The binder covers a largely helical surface of a CsbD-like domain-containing protein from Chloroflexota, where a small hydrophobic patch lies among acidic and polar side chains, bordered by loops. The binder is an antibody Fv. All structures and binding changes described here come from computation, and none has been checked by measurement.

Target sequence: MNYDILRDKWDQVQGELMKWWERLNDDDLQRIDGSSDELARLLQERYGYSQQEALFQIDEFLEKTEAKLHLLQQQR

Starting Fv: VH: QVQLVQSGAEVKKPGSSVKVSCKASGGSFSKSVIIWVRQAPGQGLEWMGRIVPRLGLTNYAQKFQGRVTITADKSTTTAYMELSSLRSEDTAVYYCARNDLRKPISGFEDWGQGTLVTVSS VL: DIQMTQSPSTLSASVGDRVTITCRASQSVRDDLAWYQQKPGKAPKLLIYKASSLQSGVPSRFSGSGSGTEFTLTISSLQPDDFATYYCQQNYTDPDTFGQGTKLEIK

This is the structural model for those sequences.
């Protein structure tokens, strides 16, 4: 079983994906369904990224949302 | 620079499993792309799979699907490759290699020294 | 998977020669192509990344060119240290496929 940080946090972050990547649509979100590998594949398809560029983009997205997730976890 | 040090050579019987370790020092382990590549005697390089420790992402070549497991332990900065149901054809030198996820570079600049796995009855 | 085909499989040359090794991809990999040198018993060493960028510490007699599906590695003046096997690798998409290798031998 592969751990995937995007899948673990999907309910919290999926609303941010289309803001970060305007070329993704609602059908794409359903296809992704928390899979970082599917997100990477879609970023390659829609933006013409290489694998490494797509993985870098995902890391940036998650890094920027980690402060939000940490703040939310401090709330009760 | 990043150094990758792999576990030592192993002799295994058919049907068993092997787990090779790859310890990284220097650089950011979590923000790495780590691949495993093998090379049978006299043959070329064969990509087995990849892990991105920060993301927890793995992907495996179809040939190894179901037999290979790649993991990473961020606390010890060590990646692992486990290959099960070993056959004589799995006799090879196994390499780990690393690139920095944050750089827009294709290719793998850091390589382990290789681990010979011999599968014989 | 993207198939990478190198030519020639074996190349014989003398010190001082200019040599060229070719790599062809079955579909476009943009410029996401790397070249490696490997000597017997040693791990591969990255020479060129992004098709044409020279890795730090690699002699300037090595150069790479190409994009899309056709790539070349050139050694402008062959030195004794350059006798090795050379591999291309595409890094555009998983699996990061390697060419089958080109063995560069002394005459």

Binder residues are marked HC (heavy chain) or LC (light chain) and numbered sequentially along each chain; unmarked residues belong to the target. Each round makes one or more replacements in the baseline, the best design so far, and is judged against it.

Round 1 tests HC L101→I/HC K103→Y/LC D96→R. In CDR-H3, HC L101 packs against L55, F56 and D59, and HC K103 grazes Q52, while LC D96 in CDR-L3 has no stable contact. The combination is predicted to reduce affinity sharply. No reliable pose emerges, so the contacts offer no explanation and no single replacement can be blamed.

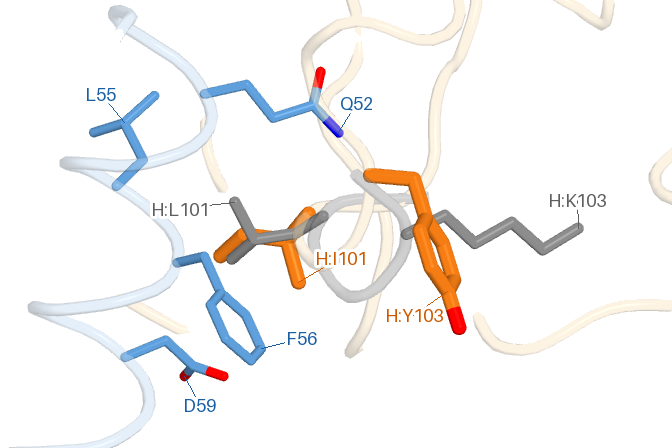
HC L101→I/HC K103→Y overlaid on the baseline pose near Q52, L55, F56 and D59, with old side chains gray, new ones orange and target residues blue. Each close-up shows one of several predicted models, with close polar atoms joined by dashes; the text follows the consensus of the predictions, so the two can differ.

Round 2 tests LC R30→K/LC N91→D/LC T93→G. LC R30, in CDR-L1, hydrogen-bonds to the G48 backbone and forms a salt bridge with E53. In CDR-L3, LC N91 brushes S50 and LC T93 hydrogen-bonds to Q44. Predicted binding is weakened relative to the baseline. The lysine keeps the G48 bond but misses E53, the aspartate only skims Q51 and Q52, and the glycine loses Q44. LC K50 also parts from E53. These polar losses probably add up, though their shares cannot be separated.

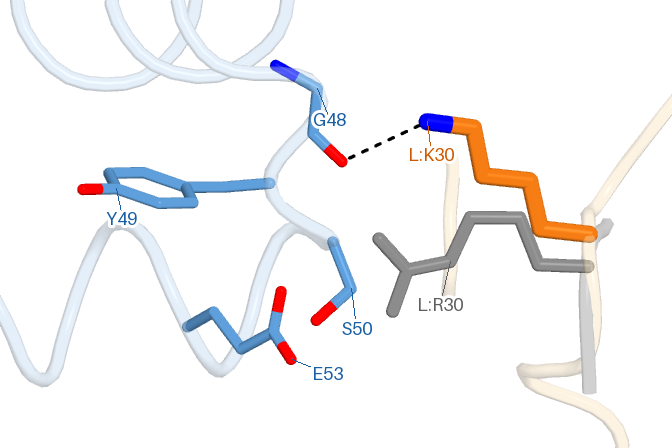
LC R30→K beside G48, Y49, S50 and E53.

Round 3 makes LC R30→Y alone, replacing the arginine that links G48 and E53. The computed verdict is an impaired binder. Tyrosine finds no lasting contact, which suggests that an uncharged ring cannot stand in for a flexible, positive group able to serve both a backbone carbonyl and a carboxylate.

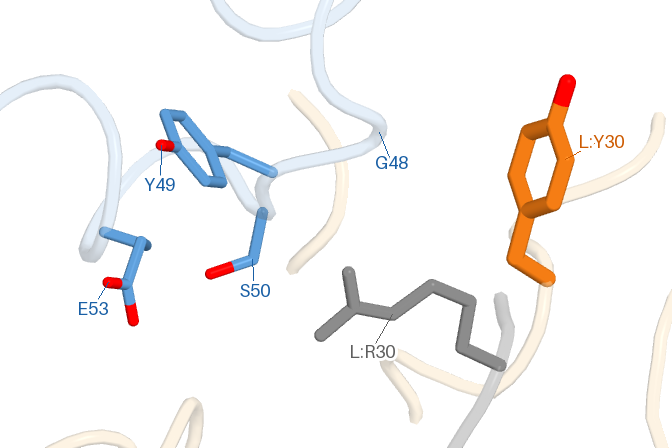
LC R30→Y with G48, Y49, S50 and E53.

Round 4 tests HC R54→Q/HC L57→K/HC K103→T. In CDR-H2, HC R54 forms salt bridges with D59 and E66, and HC L57 rests on D4 and S36; HC K103 lies at the edge of Q52. These replacements are expected to lower affinity greatly. The variant cannot be placed with confidence. Removing the arginine's charge from an acidic helix is a plausible cause, but it is not isolated here.

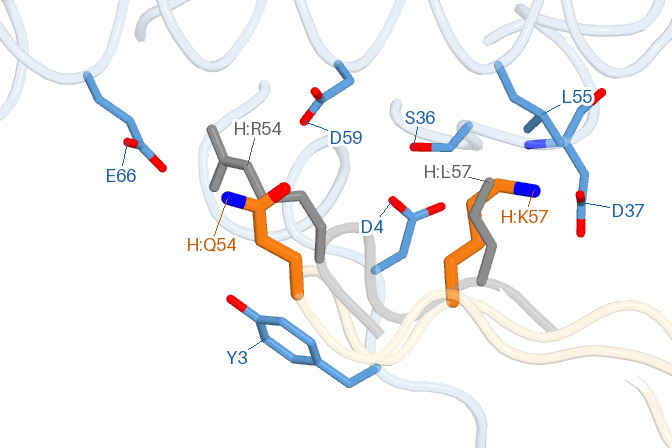
HC R54→Q/HC L57→K overlaid on the baseline pose near D4, S36, D37, D59 and E66.

Round 5 makes HC V52→T, at a CDR-H2 residue in marginal contact with L55. The predicted binding is essentially unchanged, and the baseline stays. Threonine meets L55 just as lightly, although HC K31 loses its salt bridge to D59. The two side chains have nearly the same shape, and the contact may be too slight for the added hydroxyl to matter.

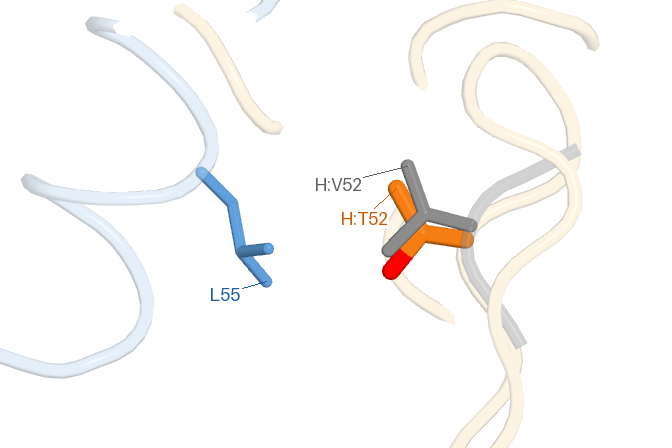
HC V52→T next to L55.

Round 6 makes HC G56→P in CDR-H2, where the glycine passes loosely by N2, Y3 and D4. The variant is modelled as an improved binder and becomes the baseline. Proline packs against Y3, and HC L57 moves from S36 to D37. The ring probably supplies nonpolar surface and stiffens the loop, enough to outweigh the loss of the HC T58 hydrogen bond to N2 and the LC K50 salt bridge to E53.

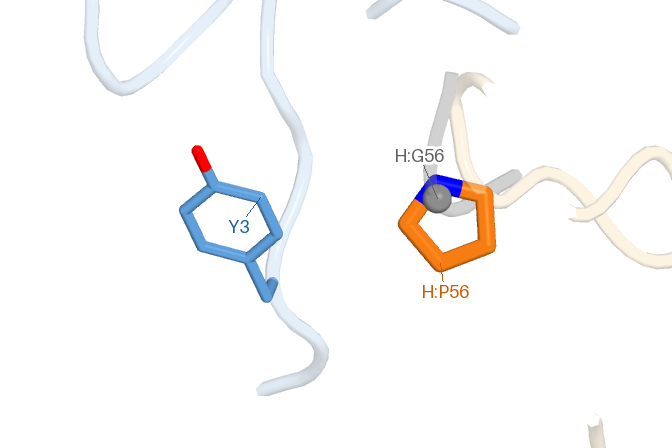
HC G56→P beside Y3.

Round 7 tests HC S30→R/HC T58→I/HC L101→I. Neither HC S30, in CDR-H1, nor HC T58 holds a steady contact in this baseline. HC L101 packs on L55, F56 and D59, and its backbone hydrogen-bonds to Q52. The set enhances predicted affinity, and all three replacements are carried forward. HC R30 forms a salt bridge with E63, HC I58 stays clear of the target, and HC I101 keeps L55 and D59 while giving up F56 and Q52. Elsewhere, HC R54 gains packing on L62 and HC P56 leaves Y3. The new charge pair is an appealing explanation, but no variant tests it alone. The isoleucine shared with round 1 is evidently tolerable in this setting.

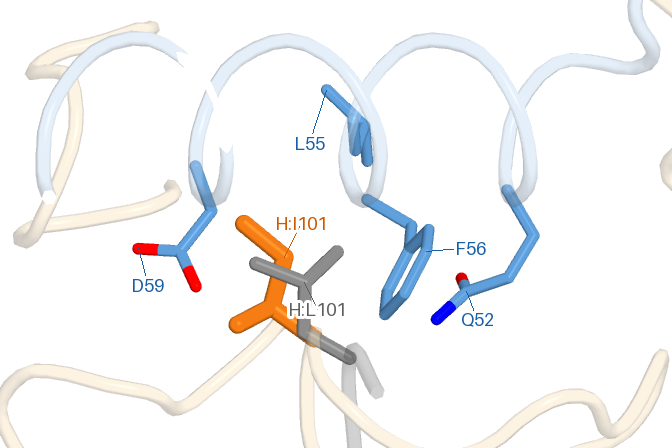
HC L101→I among Q52, L55, F56 and D59.

Round 8 makes LC R30→N, at the arginine still bonded to the G48 backbone and paired with E53. Binding is computed to be weaker than the baseline's. Asparagine merely brushes G48. It can donate hydrogen bonds, but is probably too short to span this site, and it has no charge to offer E53.

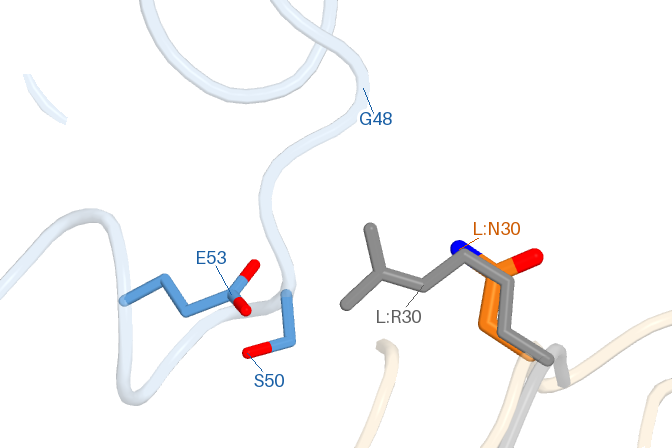
LC R30→N near G48, S50 and E53.

Round 9 makes HC P56→E. The proline now packs against D4, with a backbone hydrogen bond to S36. The predicted verdict is a severely impaired binder. Glutamate loses both contacts and only grazes N2, and new salt bridges from HC R102 to D59 and E60 do not compensate. The loop probably misses the ring's rigidity, and a negative charge is a poor neighbor for D4.

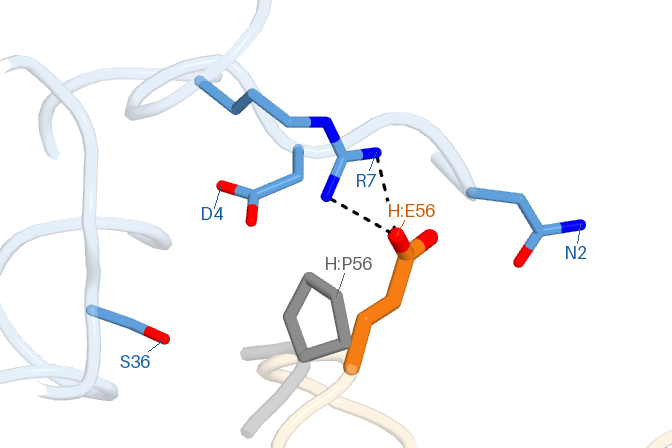
HC P56→E with N2, D4, R7 and S36.

Round 10 makes HC D100→Y, at a CDR-H3 residue that hydrogen-bonds to Q52 through its backbone. The replacement is expected to reduce affinity. That bond survives, the tyrosine gains no contact of its own, and packing shifts a little elsewhere. The contacts do not account for the result; the aspartate may help to shape the loop.

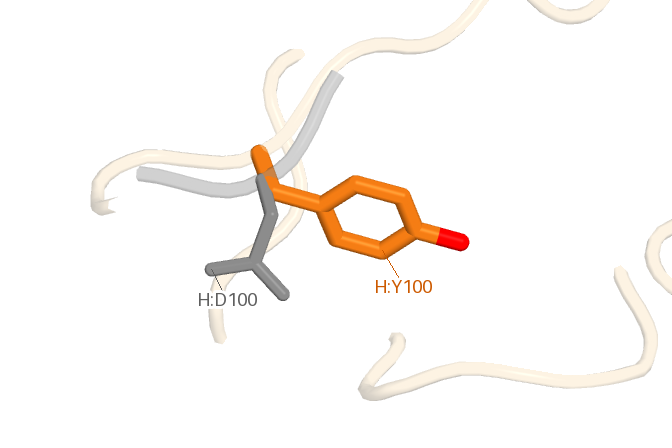
HC D100→Y, with no target residue close enough to be drawn.

Round 11 makes HC R102→Y in CDR-H3, where the arginine has only glancing contact with F56 and D59. Modelled binding is greatly weakened relative to the baseline. Tyrosine packs on F56, but the whole pose shifts and HC K31 loses its salt bridges to D59 and E63. The aromatic contact seems to come at the cost of the wider fit, and losing a positive charge near the acidic helix may contribute.

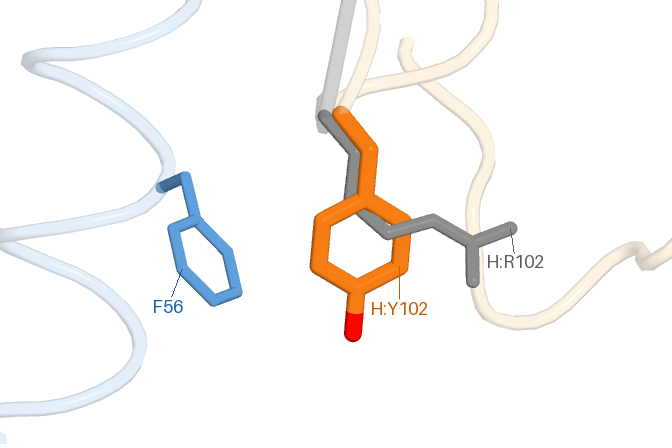
HC R102→Y beside F56, with the baseline binder overlaid on the variant's pose.

Round 12 makes HC R54→K. This arginine forms salt bridges with D59, E63 and E66 and lies against L62. The prediction is a much poorer binder. Lysine keeps D59 and E63 but loses E66 and L62, while the HC R30 bridge to E63 and the HC K31 bridge to D59 also break. Charge alone appears insufficient: arginine's longer reach and broad, flat guanidinium group probably help organize this cluster.

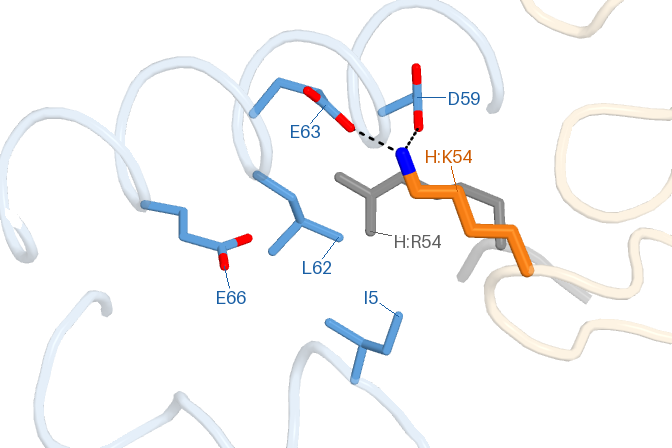
HC R54→K among I5, D59, L62, E63 and E66.

Round 13 makes LC R30→H, again replacing the link to G48 and E53. The substitution lowers predicted affinity. Histidine, shorter and mostly uncharged at neutral pH, makes no stable contact. Like lysine, tyrosine and asparagine, it misses E53, suggesting that this site needs both the reach and the charge of arginine.

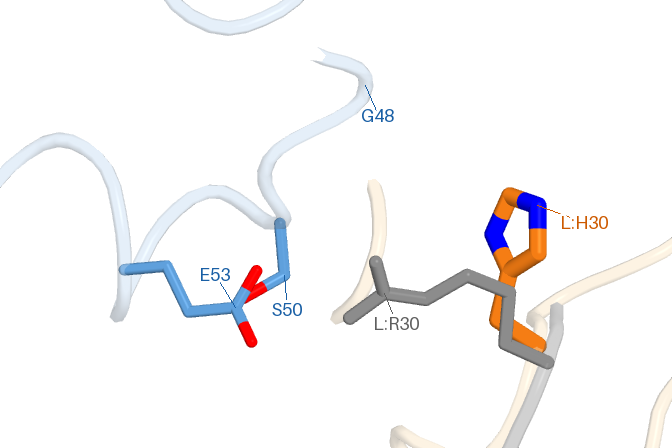
LC R30→H near G48, S50 and E53.

Round 14 makes HC L57→N, where the leucine packs against D37. Computed binding falls below the baseline's. Asparagine hydrogen-bonds to S36 and touches L55, but the D37 packing goes, along with the HC N59 hydrogen bond to D37 and HC V33 packing on L55. The new polar bond probably does not repay the loss of leucine's nonpolar bulk and the disturbance nearby.

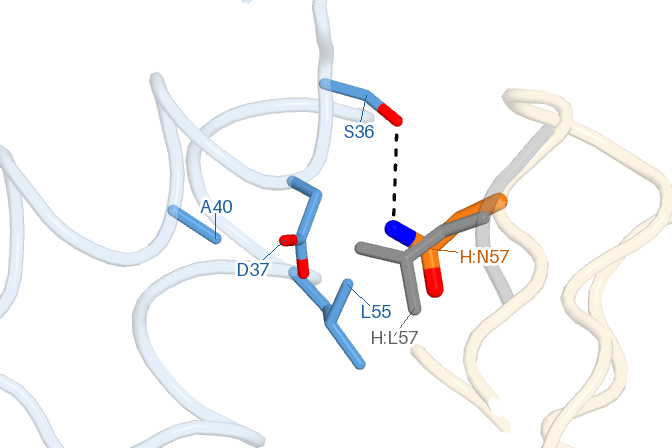
HC L57→N with S36, D37, A40 and L55.

Round 15 makes HC I105→Y, at a CDR-H3 residue that only just reaches Q52. The predicted verdict is an improved binder, and the tyrosine joins the baseline. Its ring packs against E53. In CDR-H2, HC L55 regains a backbone hydrogen bond with I5 and trades I58 for S36, while HC P56 returns from D4 to Y3. Similar shifts occur in weaker variants, so the likelier source of the gain is the larger side chain covering surface that isoleucine leaves unused.

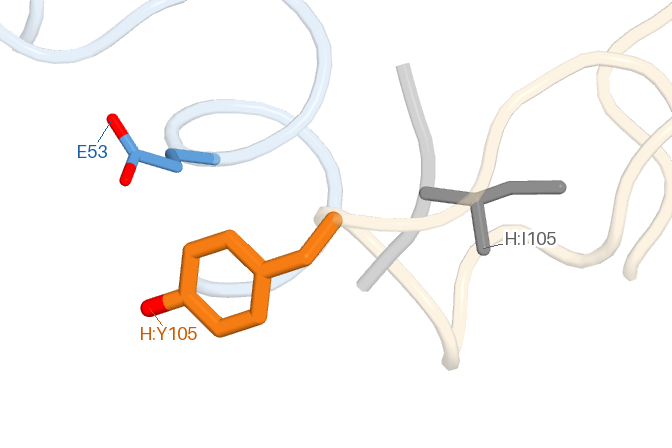
HC I105→Y beside E53.

Round 16 tests HC R54→V/HC P104→W/LC Y92→G. HC R54 pairs with D59 and E63 and packs on L62, HC P104 in CDR-H3 nestles against Q52, E53 and F56, and LC Y92 in CDR-L3 rests on S50. The combination is expected to cause a large drop in affinity. No dependable pose is found. Removing a charge, enlarging a closely packed residue and deleting a ring could each do harm, and this round cannot distinguish them.

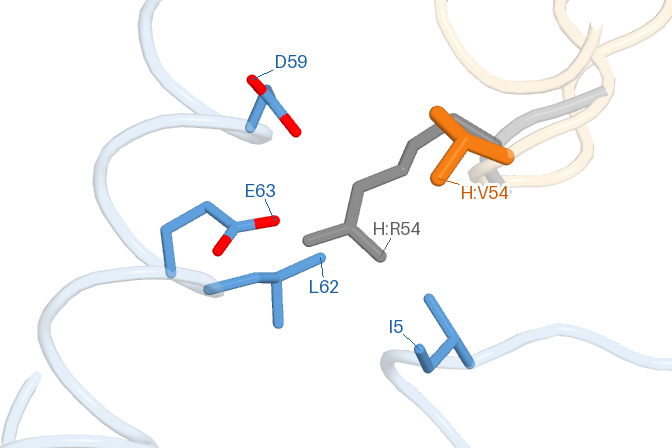
HC R54→V overlaid on the baseline pose near I5, D59, L62 and E63.

Round 17 makes HC P104→L alone, replacing the proline set against Q52, E53 and F56. Predicted binding is far weaker than the baseline's. As with the tryptophan-containing variant, there is no trustworthy pose to inspect. Since leucine is also nonpolar, what matters is probably proline's compact shape or its restraint of the CDR-H3 backbone.

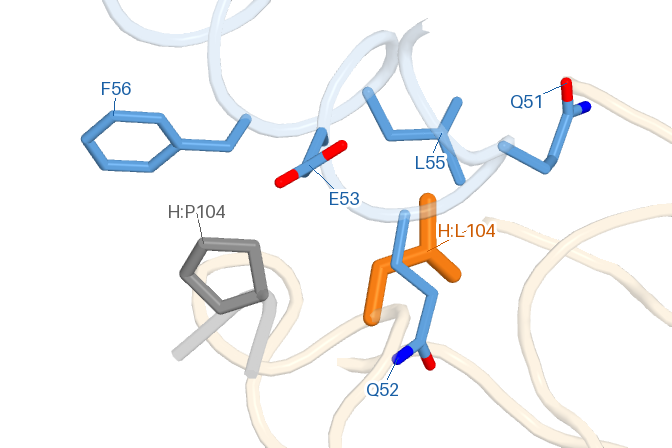
HC P104→L overlaid on the baseline pose near Q51, Q52, E53, L55 and F56.

Round 18 makes HC R102→P, at the arginine lying loosely beside F56 and D59. The computed verdict is a badly impaired binder. Proline only skims F56, and CDR-H2 loses the HC L55 backbone bond to I5 and the HC L57 packing on D37. Proline may distort CDR-H3, but it also removes a positive charge, as tyrosine does. Both results suggest that this arginine contributes more than its sparse contacts show.

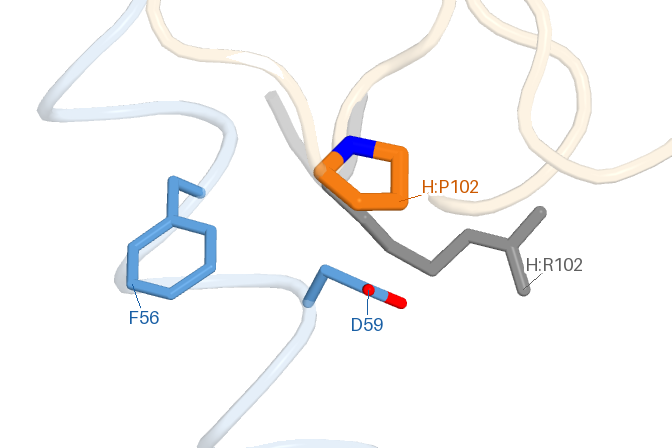
HC R102→P near F56 and D59.

The best design overall is the baseline from round 15, carrying HC S30→R/HC G56→P/HC T58→I/HC L101→I/HC I105→Y with an unchanged light chain. It is predicted to bind far better than the starting Fv, and its interface is modelled with confidence.

Final Fv: VH: QVQLVQSGAEVKKPGSSVKVSCKASGGSFRKSVIIWVRQAPGQGLEWMGRIVPRLPLINYAQKFQGRVTITADKSTTTAYMELSSLRSEDTAVYYCARNDIRKPYSGFEDWGQGTLVTVSS VL: DIQMTQSPSTLSASVGDRVTITCRASQSVRDDLAWYQQKPGKAPKLLIYKASSLQSGVPSRFSGSGSGTEFTLTISSLQPDDFATYYCQQNYTDPDTFGQGTKLEIK

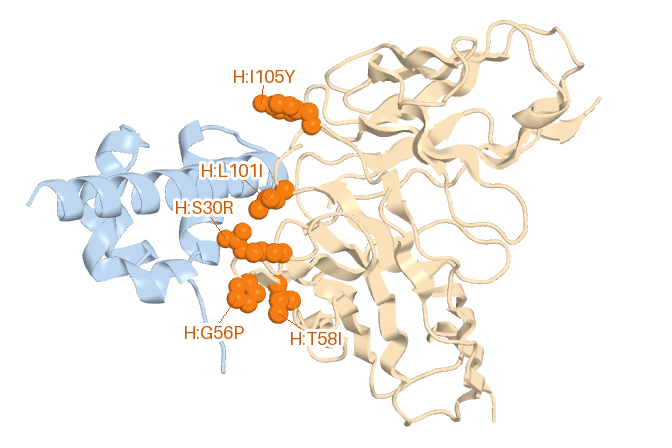
The whole final complex, with the target pale blue, the binder pale orange and the side chains that differ from the start as orange spheres.

Against this target, the predictions favor positive side chains facing the acidic helix. HC R30, HC K31 and HC R54 gather around D59 and E63, with arginine preferred to lysine at HC 54 and to tyrosine or proline at nearby HC 102. On the other side of the site, LC 30 favors arginine, the only residue tried that engages both G48 and E53.

Between and beside these charges, the predictions favor close packing: a branched aliphatic residue at HC 101 over L55, proline at HC 104 against Q52, E53 and F56, and tyrosine at HC 105 on E53. In CDR-H2, proline at HC 56 meets Y3 and leucine at HC 57 covers S36 and D37, while HC 52 accepts valine or threonine. Hydrogen bonds from HC N59 to D37 and Q51, and from HC N99 and the HC S106 backbone to Q52, complete the modelled interface but are not tested directly.

The predictions argue against shortening or neutralizing the arginines at HC 54, HC 102 and LC 30, putting glutamate at HC 56 or asparagine at HC 57, and adding bulk at HC 100 or HC 104. Lightly engaged positions can offer room for gains, as HC 56 and HC 105 do, but HC 102 shows that sparse contact does not make a residue safe to replace.